User: What surface does this minibinder cover on its target, an RpiB/LacA/LacB family sugar-phosphate isomerase from a Marinimicrobia bacterium?

Target: MNTNLLINYPDFINPTAQFVSENDAMGIIFGGSGQGEAMAANRYKNVRAAVFYDGPDEIIALSRQHNNANILSFGSRFIQPNRAIELIKVWLNTNFEGGRHQTRIEKLDY

Starting binder: EVELRLIGDVYILRIDGEEVYRPYRENASPDDGVILILILPDKKLFLQPSPIVSREMVERFLSPEFLEQLRKAAQQ

Advisor: It covers a largely hydrophobic strand and the flanking helices. Binder I35, I37 and I39, on strand 4, pair through backbone hydrogen bonds with target F30, I28 and M26. On one side, binder side chains meet target F12, T16 and F19; on the other, the binder's helices cover target P81, I85 and I88. Every structure and binding verdict here comes from computation, not experiment.

User: What does L36M/I39M do to the binder?

Advisor: It is predicted to be damaging. Both strand 4 methionines keep the old contacts, adding target T16 and I28 respectively, while binder P41 leaves target D24. Flexible methionine may fit less snugly than branched side chains, though either substitution could be responsible.

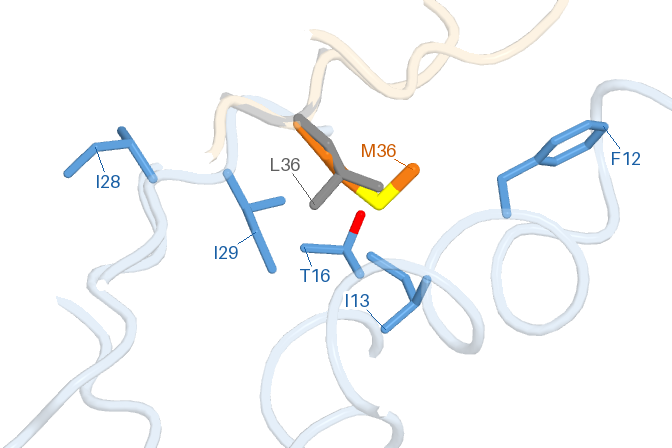
L36M near target F12, I13, T16 and I29, with the old side chain gray, the new orange and target residues blue. Only one of the repeated predictions is pictured each time, with dashes for its possible hydrogen bonds; the description keeps to bonds found in a majority of the models.

User: And F61A/Q76M?

Advisor: This is a poorer predicted binder. In helix 1, binder F61 spans target F30, S76, I79 and P81, whereas alanine reaches only F30, probably leaving a hollow. At the binder's terminus, methionine also gives up a hydrogen bond to target N93.

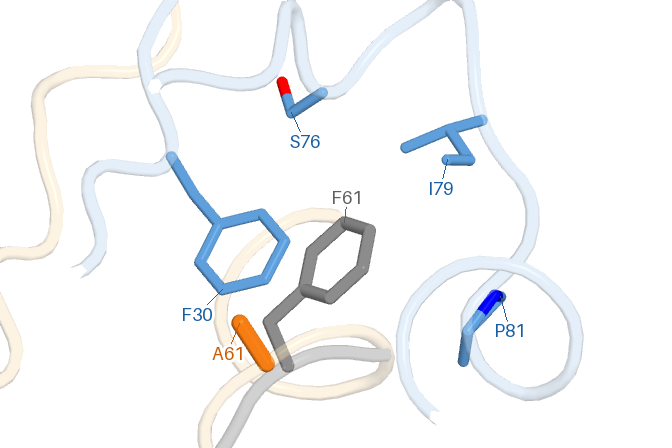
F61A beside target F30, S76, I79 and P81.

User: How does D32L/I52T fare?

Advisor: These loop substitutions are predicted to be tolerated. Leucine finds target R77, while threonine loses isoleucine's contact with target L5, so gain and loss may cancel. A tie leaves the starting design as the incumbent, the best so far.

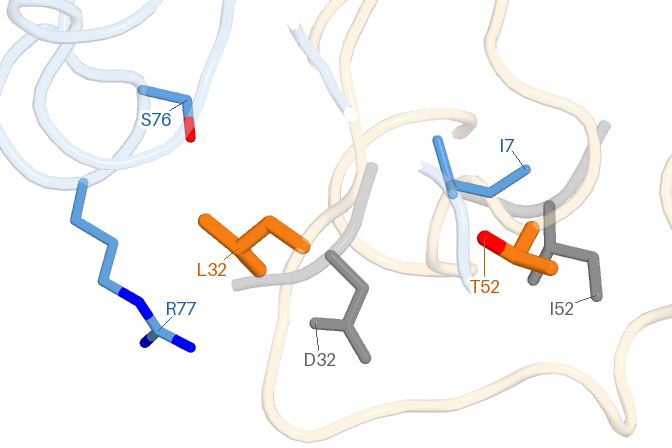
D32L/I52T near target I7, S76 and R77, with the old binder overlaid on the new pose.

User: What about N27V/P51M?

Advisor: Predicted binding is about unchanged. Binder N27 only grazes target N2, P51 rests on target F12, and neither loop replacement holds a contact. Binder V34 and I52 now meet target F12, perhaps compensating.

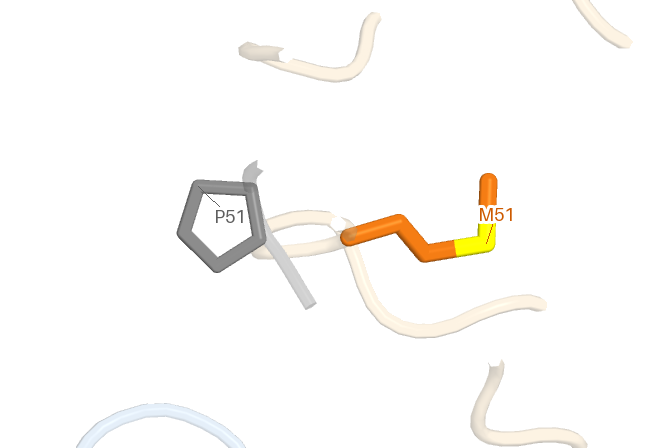
P51M, with the old binder overlaid on the new pose.

User: And L4V/V53L?

Advisor: The pair is predicted to be tolerated, without gain. Neither position, in strand 1 and a loop respectively, consistently touches the target before or after.

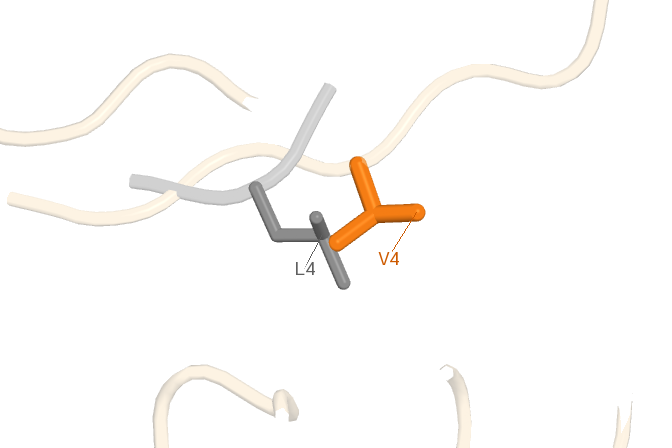
L4V in close-up.

User: What happens with L36E/A73E?

Advisor: It is a comparable predicted binder. Binder E36 loses target I29 but still lies against target F12 and I13, and hydrogen-bonds to target T16. Its carbon stem may partly stand in for leucine. In helix 2, E73 keeps alanine's contact with target K89.

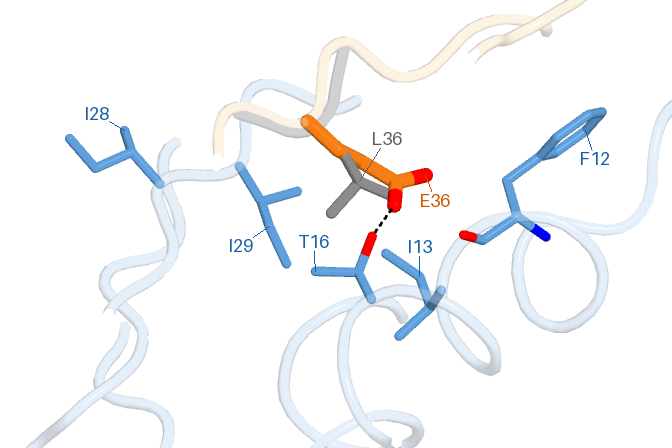
L36E among target F12, I13, T16 and I29.

User: How about S50E/R60Y?

Advisor: This step is also predicted to be tolerated. The loop glutamate scarcely reaches target F12, which serine contacts. In helix 1, tyrosine stays against target P81 but drops arginine's hydrogen bonds to target Q80 and the I79 backbone, suggesting those bonds are dispensable.

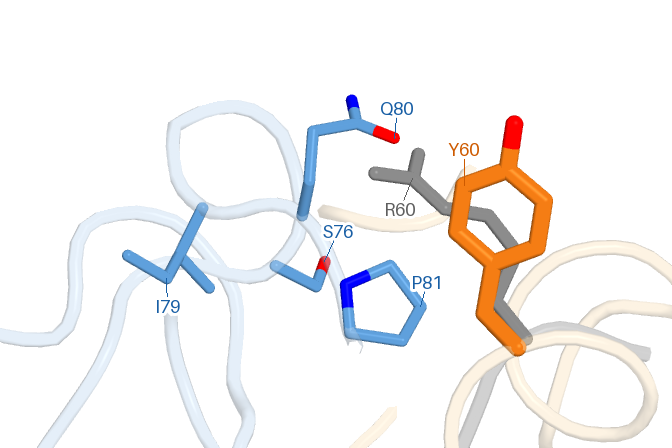
R60Y beside target S76, I79, Q80 and P81.

User: And D32V/I35M?

Advisor: It is predicted to be damaging. Valine loses only glancing contacts, but M35 lacks isoleucine's backbone hydrogen bond with target F30. Isoleucine's beta-branching favors strands, so frayed pairing is a plausible cause.

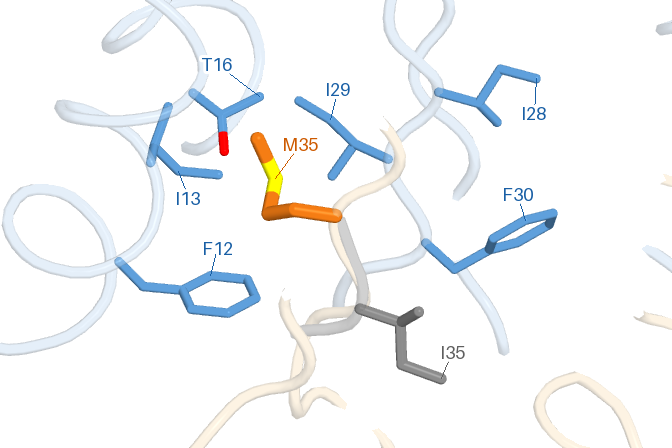
I35M near target I28, I29 and F30.

User: What does V2I/Q48F do?

Advisor: It gives a better predicted binder and becomes the incumbent. Binder loop residue Q48 hydrogen-bonds to target T16, whereas phenylalanine spreads across target P15, T16 and F19, a largely nonpolar patch suited to a ring. Position 2, in strand 1, has no lasting target contact, so F48 is the likelier contributor, though it is not tested alone.

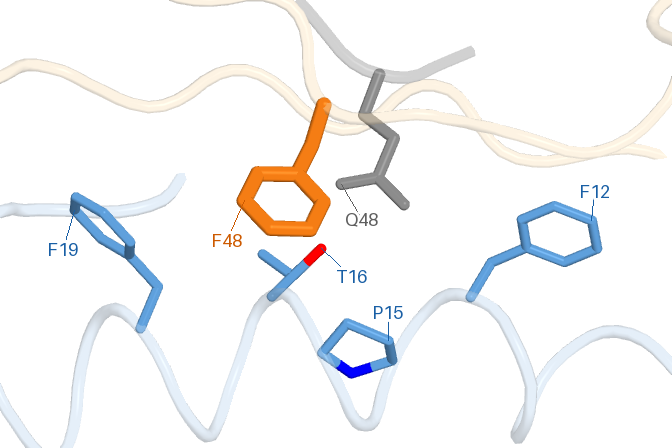
Q48F beside target F12, P15, T16 and F19.

User: With V2I/Q48F carried forward, what about L36S/E56S?

Advisor: That is predicted to be damaging. Binder S36 trades leucine's packing against target F12 and I29 for a hydrogen bond to target T16, apparently a poor exchange. The binder shifts, and its D31 loses a salt bridge to target R77. Position 56, in helix 1, stays off the interface.

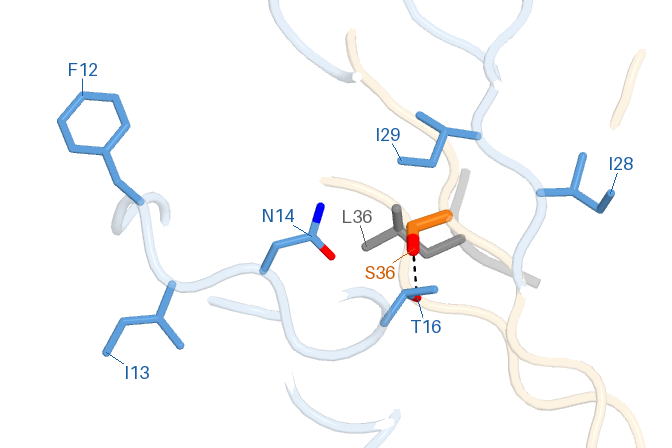
L36S near target F12, T16 and I29.

User: And D32Y/L36S?

Advisor: This too is a poorer predicted binder. Tyrosine gains packing and a hydrogen bond with target R77, but serine again abandons target F12 and I29 for T16. Suspicion falls on the shared L36S.

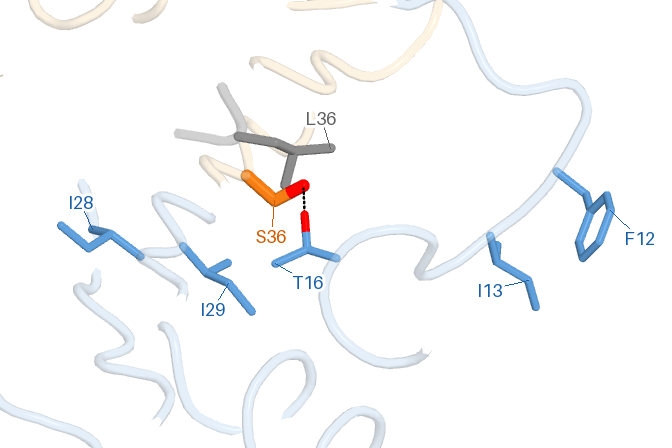
L36S amid target F12, I13, T16 and I29.

User: What comes of Q69F/A73E?

Advisor: It is predicted to be severely damaging. These helix 2 positions keep their respective contacts with target I85 and K89, while elsewhere binder P30 and D31 let go of target R77. A73E is tolerated in its earlier pairing, which hints at Q69F or the combination, but the local contacts do not explain so large a drop.

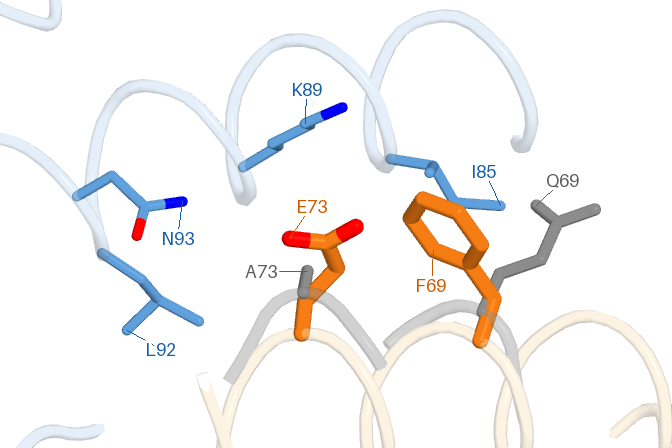
Q69F/A73E beside target I85, K89, L92 and N93.

User: How does L36S/F48Y compare?

Advisor: It is a poorer predicted binder than the incumbent. Serine hydrogen-bonds to target T16 and the F12 backbone in place of leucine's packing. Tyrosine keeps target P15 but loses T16 and F19. Reduced nonpolar coverage at either position could account for it.

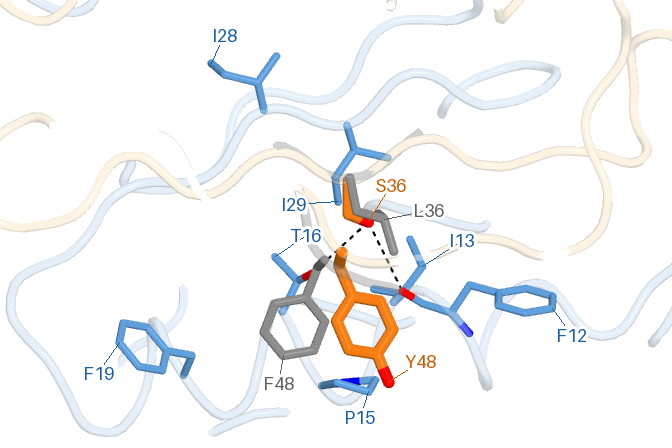
L36S/F48Y near target F12, P15, T16, F19 and I29.

User: And D31E/L38N?

Advisor: The pair is predicted to be damaging. The loop glutamate preserves the salt bridge to target R77. On strand 4, asparagine still touches target F19 and adds hydrogen bonds to target T16 and the M26 backbone, but binder L36 loses target F12. The new bonds may not repay the cost of burying an amide.

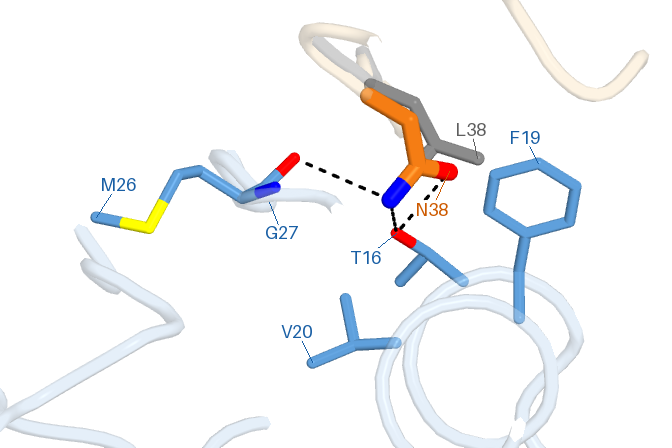
L38N among target T16, F19, V20 and M26.

User: What about D31Q/D32N?

Advisor: It makes a poorer predicted binder. Both neutral amides merely brush the target, and target R77 loses its salt bridge and its contact with binder P30. The charge at position 31 may help anchor this loop.

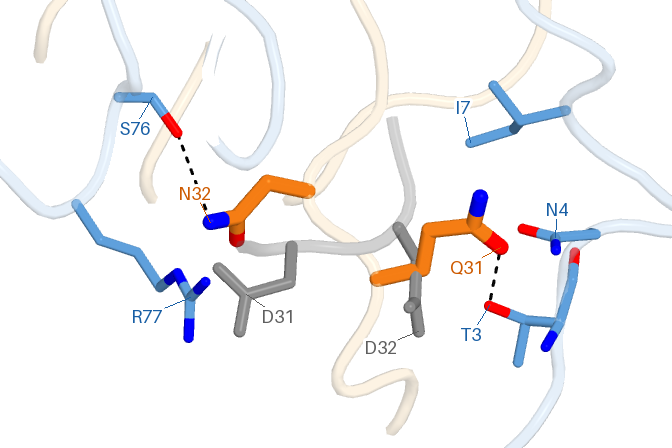
D31Q/D32N near target N4, S76 and R77, with the old binder overlaid on the new pose.

User: And R25D/D32Y?

Advisor: This step is predicted to be advantageous, giving a new incumbent. Where binder D32 only skims target L5, tyrosine hydrogen-bonds to that residue's backbone and lies against target N4 and I7. Loop position 25 goes from no stable contact to grazing target N2 and T3. The ring may secure the target's N-terminal loop, but alongside L36S it meets target R77 instead, so its value seems to depend on context, possibly including R25D.

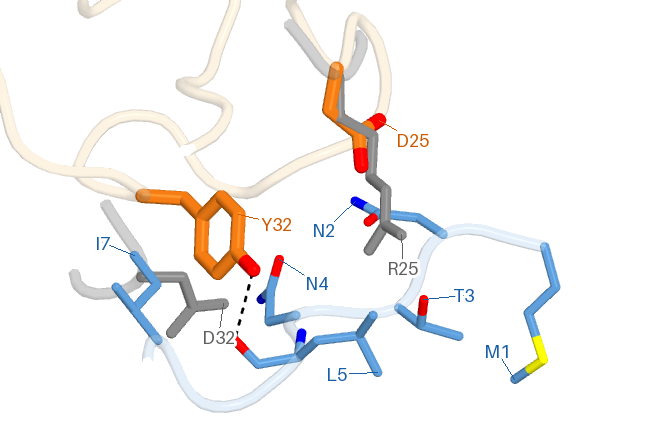
R25D/D32Y beside target N2, T3, N4, L5 and I7.

User: Which design is best overall?

Advisor: The one carrying V2I/R25D/D32Y/Q48F, a far better predicted binder than the start, with a confidently modelled interface.

Final binder: EIELRLIGDVYILRIDGEEVYRPYDENASPDYGVILILILPDKKLFLFPSPIVSREMVERFLSPEFLEQLRKAAQQ

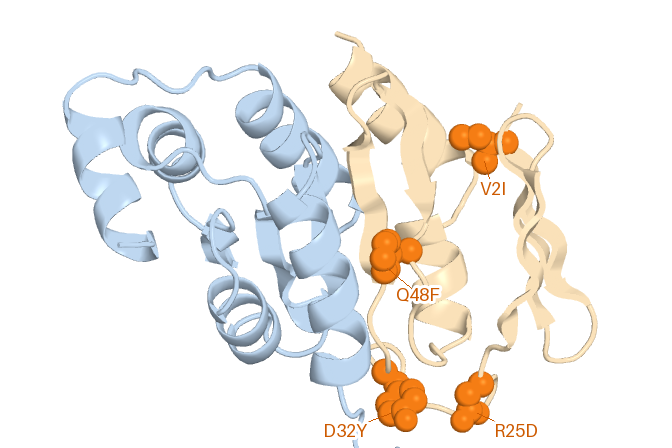
The final complex, target pale blue and binder pale orange, with side chains that differ from the start as orange spheres.

User: What does this target want from a binder?

Advisor: The predictions favor a paired strand, with beta-branched binder I35, I37 and I39 along target F30, I28 and M26, and leucines at 36 and 38 against target F12, I29 and F19. They favor aromatic rings around it: binder F48 on target P15, T16 and F19, binder F61 on target F30 and P81, and binder Y32 on the target's N-terminal loop. An acidic residue at binder 31, near target R77, also appears useful.

Because substitutions come in pairs, individual blame remains an inference. Still, the predictions argue against methionines in the paired strand, small polar residues at binder 36 or 38, shrinking binder F61, and especially Q69F/A73E. Extra hydrogen bonds seem a poor replacement for nonpolar packing on this surface.